Designing a nanobody against a colicin D immunity protein domain

The target was a bacterial protein containing a colicin D immunity domain, and its sequence here may cover just one domain: MTKREQLYYLLEAFKRGEYDIPTFCEAYQDVFYPDIPYDELTHSELAVFDALGEVVARFSPHEDDFKACPGFYRTAKEIEAAIQKASSDLSKQS

The starting nanobody was: DVQLVESGGGLVQPGGSLRLSCAASESTFRFYLVAWYRQGPGEQRELVAVIAVNGITGYADSVKGRFTISRDNAKNMVYLLMSNLRPEDTAVYYCNRSRDNPWGQGTQVTVSS

The site included a helical stretch with target E26, Q29, D30 and Y33, the adjoining P34, and helices and loops from target A57 to Y73. At the start, binder T28 and F31 lay against target P34, binder L33, V50, A52 and I56 gathered around target F72, and binder R99 and D100 engaged the region of target H62 and D65.

All structures and effects described here were predicted by a model, and none was tested experimentally. Numbering runs sequentially along each chain rather than by an antibody scheme, and every mutation is in the binder.

1. The first step combined Y32R in CDR1 with G58E in CDR2, and the predicted effect was positive. Y32 had only grazed target Q29 and D30. Arginine formed salt bridges with target E26 and D30, hydrogen-bonded to the E26 backbone and lay against E26 and Q29. Binder E58 made firmer contact with target C69 and F72 than glycine had. Either the matched charges or the added packing could have helped, and both mutations were carried forward.

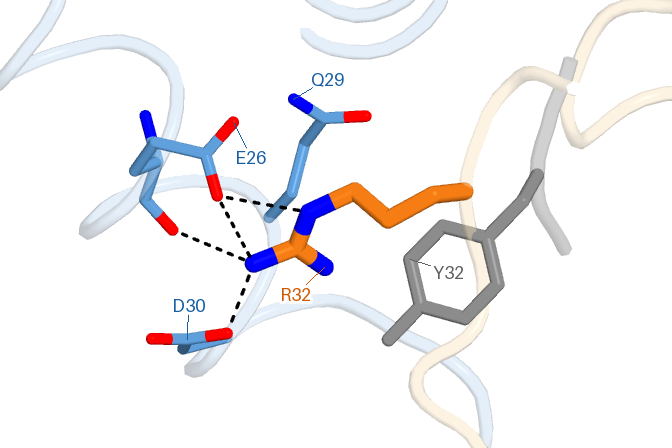
Y32R beside target E26, Q29 and D30, with the old side chain in gray, the new one in orange and target residues in blue. Here and below, any dashes link polar atoms that lie close in one sampled model; some don't hold up in repeat predictions, and the text doesn't count them.

2. R32T with E58L was predicted to impair binding greatly compared with the best design so far. Threonine, short and uncharged, lost the salt bridges to target E26 and D30. Leucine still rested on target C69 and F72, although binder V50 and A52 lost contacts with the target's aromatic rings. The missing charge was a plausible cause, but the mutations were not tested separately.

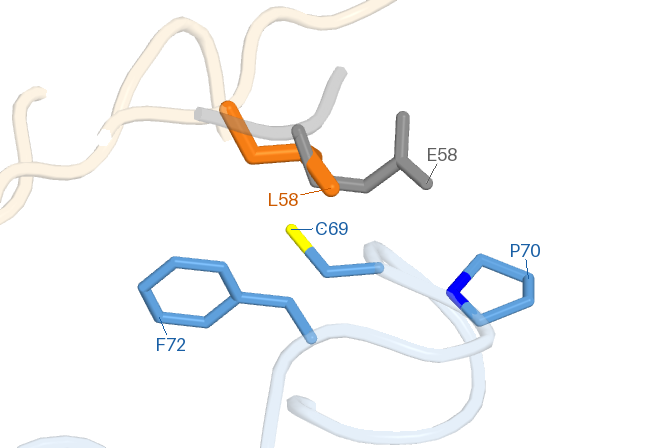
E58L with target C69, P70 and F72.

3. Next came T57M in CDR2 and R97W in CDR3, with a negative predicted effect. Binder position 57 only brushed target F72 with either side chain. R97, however, had formed a salt bridge with target E26, which tryptophan could not replace, and binder R32 lost its hydrogen bond to the E26 backbone. This suggested that the acidic helix preferred a positive partner to a large ring.

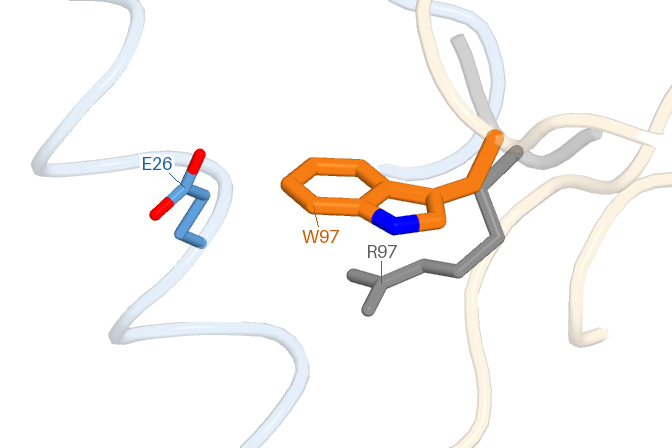
R97W with target E26.

4. The combination of A52K, E58V and R99K had a strongly negative predicted effect. The nanobody could not be placed reliably, so there were no new contacts to interpret. Beforehand, A52 and E58 had both touched target F72, while R99 had paired with target D65 and leaned on H62. Lysine may have been too long for the alanine's space, but that remained a guess.

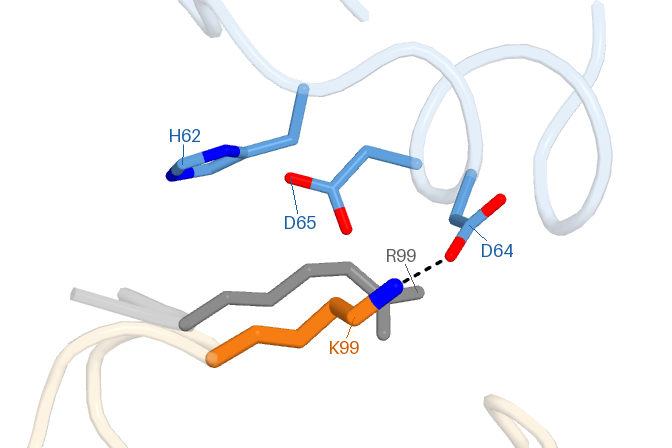
R99K with target H62, D64 and D65.

5. N54D and Y59G, both in CDR2, left predicted binding about the same, and the pair was not kept. Aspartate gained a salt bridge with target R58 but also sat near the negative charge of target E54, so attraction and repulsion may have cancelled. Binder position 59 stayed at the fringe of target A68 and C69, with or without its ring.

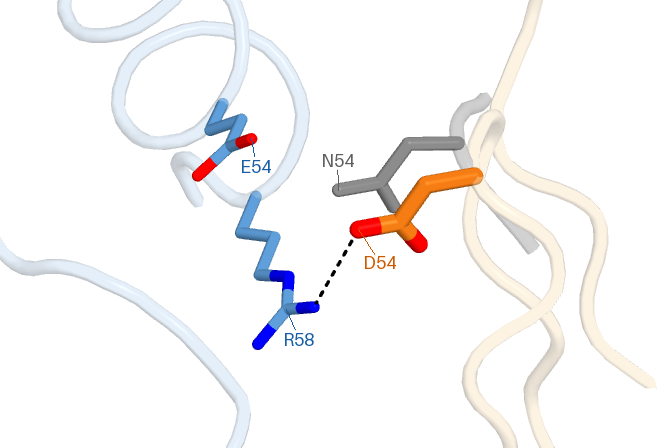
N54D with target E54 and R58.

6. Together, R32K, L33F and A52N were predicted to impair binding severely. Lysine kept the salt bridges to target E26 and D30, though not the backbone hydrogen bond or the packing against E26. Phenylalanine still met target F72 and Y73, and asparagine still met F72. Elsewhere, binder F31 slipped from target P34, and binder V50 from target Y73. The larger residues at 33 and 52 may have disturbed the fit, but the contacts only partly explained so large a drop.

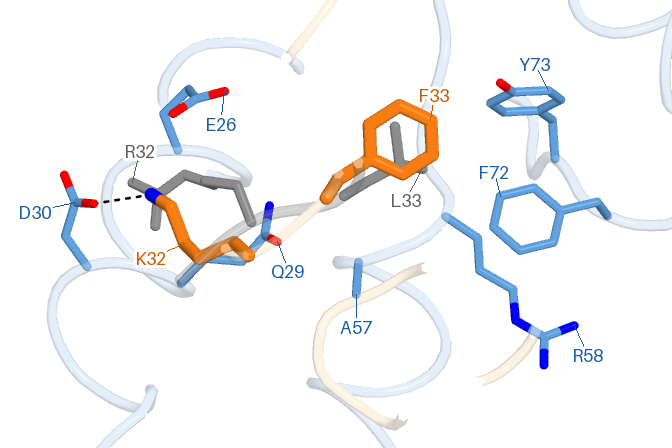
R32K and L33F with target E26, Q29, D30, A57, R58, F72 and Y73.

7. For L33F, A52Y and V53L, the predicted effect was strongly negative. L33 and A52 had sat against target F72, and V53 against target Y33. All the replacements were larger, and no dependable binding arrangement emerged. Crowding from new rings around target F72 was one possibility, with no contacts available to confirm it.

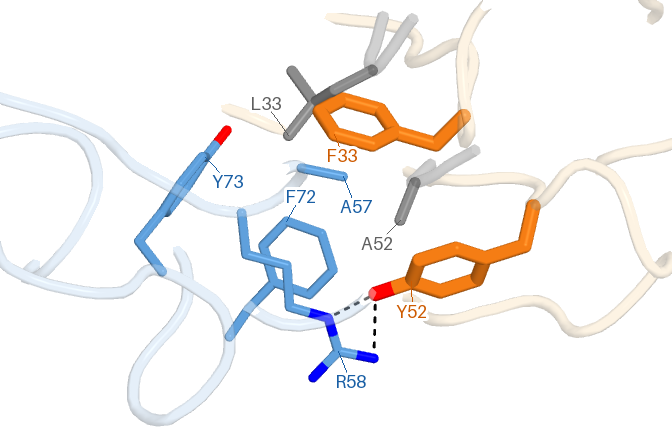
L33F and A52Y with target A57, R58, F72 and Y73.

8. Pairing F31Y with R99G was predicted to impair binding. F31 had rested on target P34, whereas the tyrosine found no stable contact in this design. Glycine at 99 gave up the salt bridge with target D65 and nearly all contact with target H62. Losing that CDR3 anchor may have loosened the wider interface, since binder L47 and A52 also lost packing.

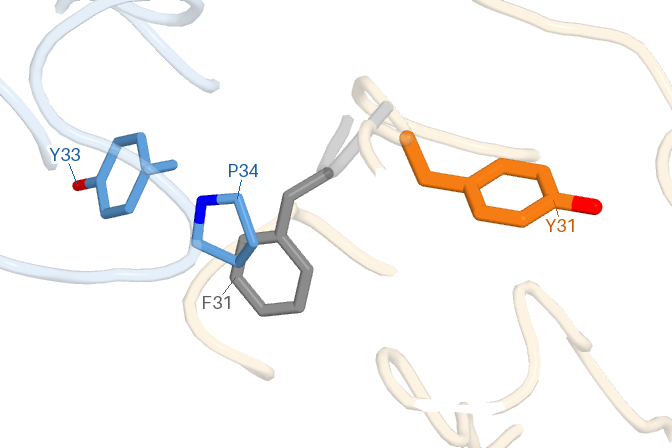
F31Y with target Y33 and P34.

9. This step introduced L33Y, I56W and S98T, and predicted binding fell sharply. The new tyrosine reached target A57 and R58 as well as F72 and Y73. Tryptophan, despite its size, only skimmed target F72, where isoleucine had packed, and threonine lost a faint contact with target H62. Binder R32 also lost its hydrogen bond to the target backbone. Broader contact at one position apparently did not make up for a poorer fit elsewhere.

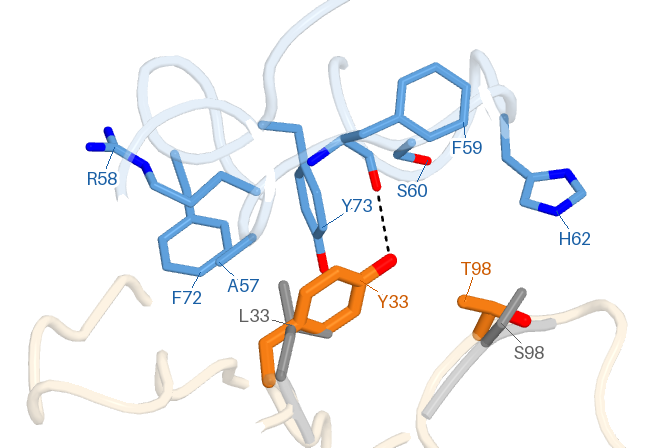
L33Y and S98T with target residues including A57, R58, H62, F72 and Y73.

10. L33M with N54D was predicted to improve binding. Methionine kept leucine's contact with target Y73 and exchanged target F72 for R58, while aspartate again formed a salt bridge with that arginine, close to target E54. A flexible, unbranched side chain may have suited the space beside target R58. The neutral result with N54D in step 5 hinted at a role for methionine, but Y59G clouded that comparison. Both mutations joined the best design so far.

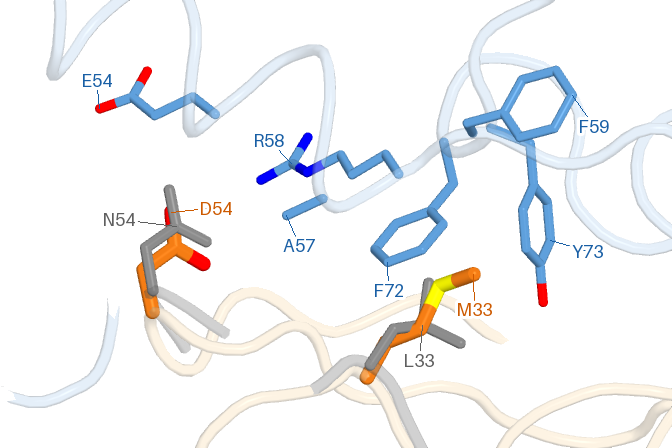
L33M and N54D with target E54, A57, R58, F59, F72 and Y73.

11. On that background, I56V and R99N had a large negative predicted effect. Binder position 56 remained only loosely in touch with target R58 and F72. Asparagine at 99 hydrogen-bonded to target E26, abandoning arginine's packing against target H62 and salt bridge with D65. Binder Y37 picked up a hydrogen bond to target D65, but these neutral contacts seemed a poor substitute for the charged pair.

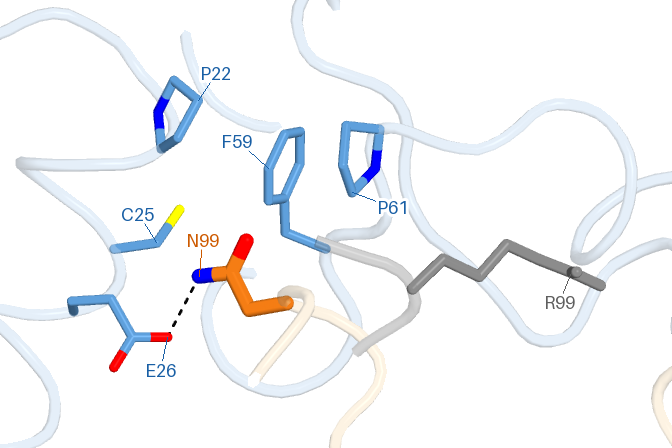
R99N with target P22, C25, E26, F59 and P61, the old binder laid onto the new pose.

12. R32Y and D100G were predicted to impair binding heavily. The first restored the starting tyrosine, removing the charge that had paired with target E26 and D30. The second removed the aspartate that had hydrogen-bonded to target H62. The modelled complex was too uncertain to read, perhaps because separate polar anchors had gone at once.

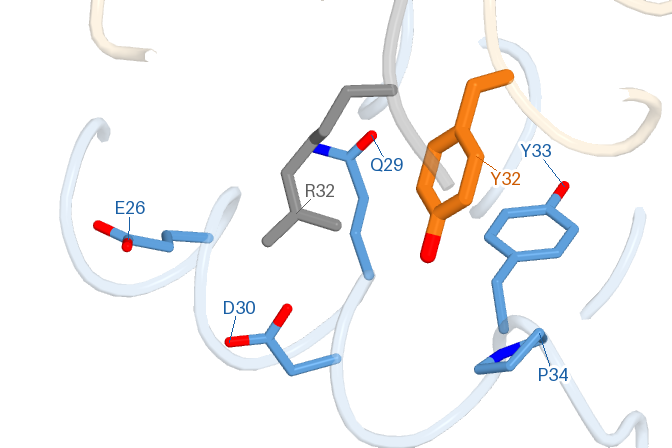
R32Y with target E26, Q29, D30, Y33 and P34.

13. With A52G and D100P, the predicted effect was markedly negative. Glycine lacked the methyl group that had rested on target F72, and proline lost the hydrogen bond to target H62. Binder M33, V50 and R99 each lost some packing too. Since glycine frees a backbone and proline restricts it, either might have reshaped its loop.

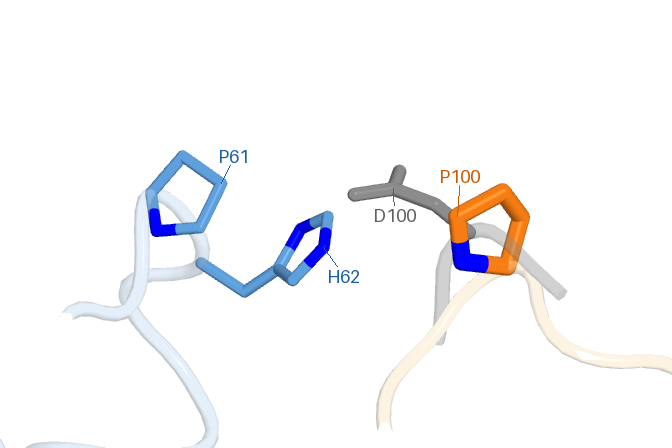
D100P with target P61 and H62.

14. E58Y plus D100S brought a steep drop in predicted binding. Tyrosine kept the contacts with target C69 and F72 and added P70, while serine hydrogen-bonded to target H62, including through the backbone. The only visible loss was the packing of binder R99 against target D65, so the contacts did not explain the size of this result.

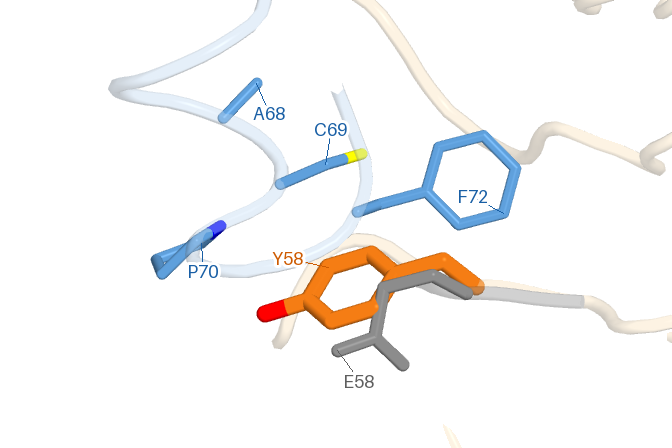
E58Y with target A68, C69, P70 and F72.

15. F31Y, V53L and E58S together had a positive predicted effect. Tyrosine preserved phenylalanine's packing against target Y33 and P34 and added a hydrogen bond to the P34 backbone, which it had not made alongside R99G in step 8. Leucine stayed against target Y33, and serine against target C69 and F72, although binder D54 lost its salt bridge. The new hydrogen bond may have contributed, but its share was not isolated. All three mutations were carried forward.

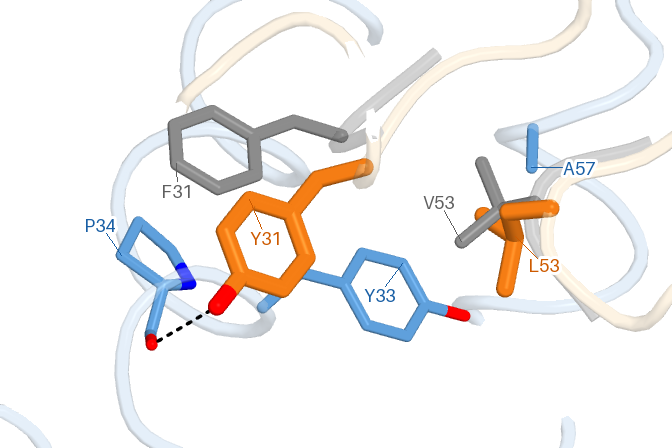
F31Y and V53L with target Y33, P34 and A57.

16. Y31R, V50F and R99K were predicted to impair binding greatly, and no trustworthy placement was found. Y31 had lain against target Y33 and P34, V50 had nestled among target C69, F72 and Y73, and R99 had held target H62 and D65. Losing the ring at 31, overfilling the space at 50 or changing the charged group at 99 could each have mattered.

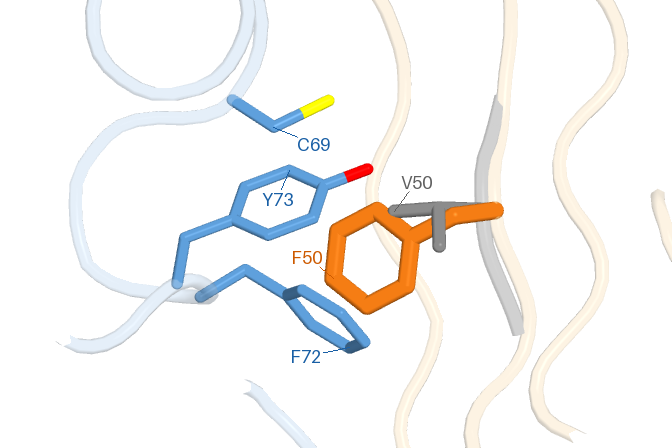
V50F with target C69, F72 and Y73, the variant laid onto the earlier design's pose.

17. Y31F and D54N restored two starting residues, and the predicted effect was negative. Phenylalanine lost the hydrogen bond to target P34 and made no lasting contact. Asparagine grazed target E54 where aspartate had grazed target R58, and binder M33 lost its packing against that arginine. The result supported keeping Y31 and D54 as a pair, without showing which mattered more.

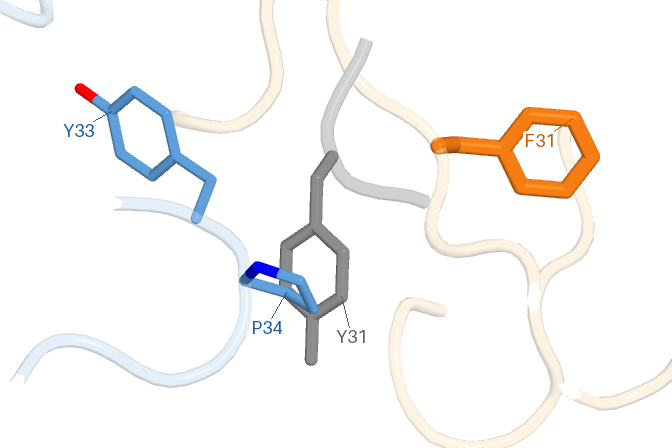
Y31F with target Y33 and P34.

18. The predicted effect of Y31F, R32K and R99Y was strongly negative. Phenylalanine again came away from target Y33 and P34, while lysine retained the salt bridges to target E26 and D30. Tyrosine at 99 contacted target P22, F59, P61 and H62, but the salt bridge to target D65 disappeared, as did the hydrogen bond from binder D100 to target H62. The new aromatic packing apparently could not offset those losses.

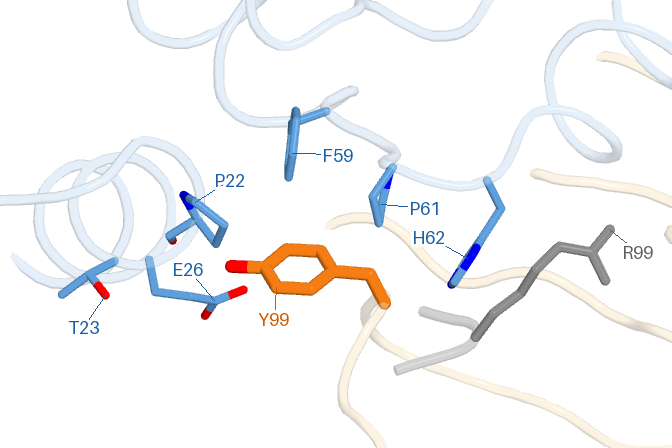
R99Y with target P22, T23, E26, F59, P61 and H62, the old binder laid onto the new pose.

The best design overall came from step 15 and carried F31Y, Y32R, L33M, V53L, N54D and G58S. It was predicted to bind far better than the start, with a confidently modelled interface. Its sequence was: DVQLVESGGGLVQPGGSLRLSCAASESTFRYRMVAWYRQGPGEQRELVAVIALDGITSYADSVKGRFTISRDNAKNMVYLLMSNLRPEDTAVYYCNRSRDNPWGQGTQVTVSS

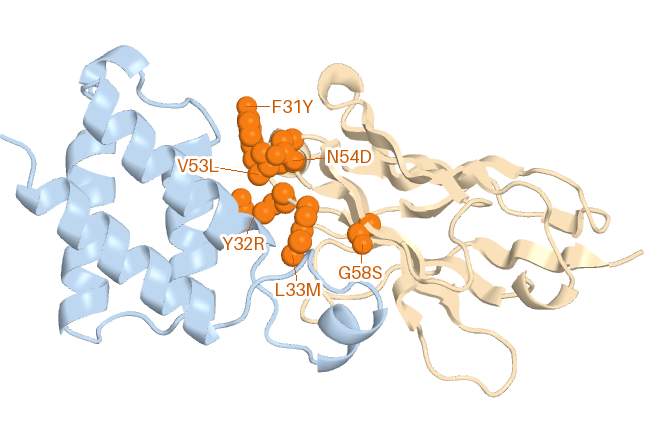
The whole final complex, with the target in pale blue, the binder in pale orange and side chains that differ from the start as orange spheres.

Against this target, the predictions favored arginines facing the acidic residues: binder R32 at target E26 and D30, and binder R99 at target D65, with binder R97 retained and binder D100 hydrogen-bonding to target H62. Around target Y33 and P34, they favored binder Y31, offering a ring and a hydrogen bond, alongside the hydrophobic L53. Across target R58, C69, F72 and Y73, they favored small to medium side chains, namely binder M33, L47, V50, A52, I56 and S58, with D54 nearby.

The predictions disfavored designs with aromatic rings at binder positions 33, 50, 52, 56 or 58, and those that replaced R32, A52, R97, R99 or D100, even where lysine preserved an arginine's charge. Because the mutations always came in groups, these preferences were inferred from combinations, and no single residue's contribution was established.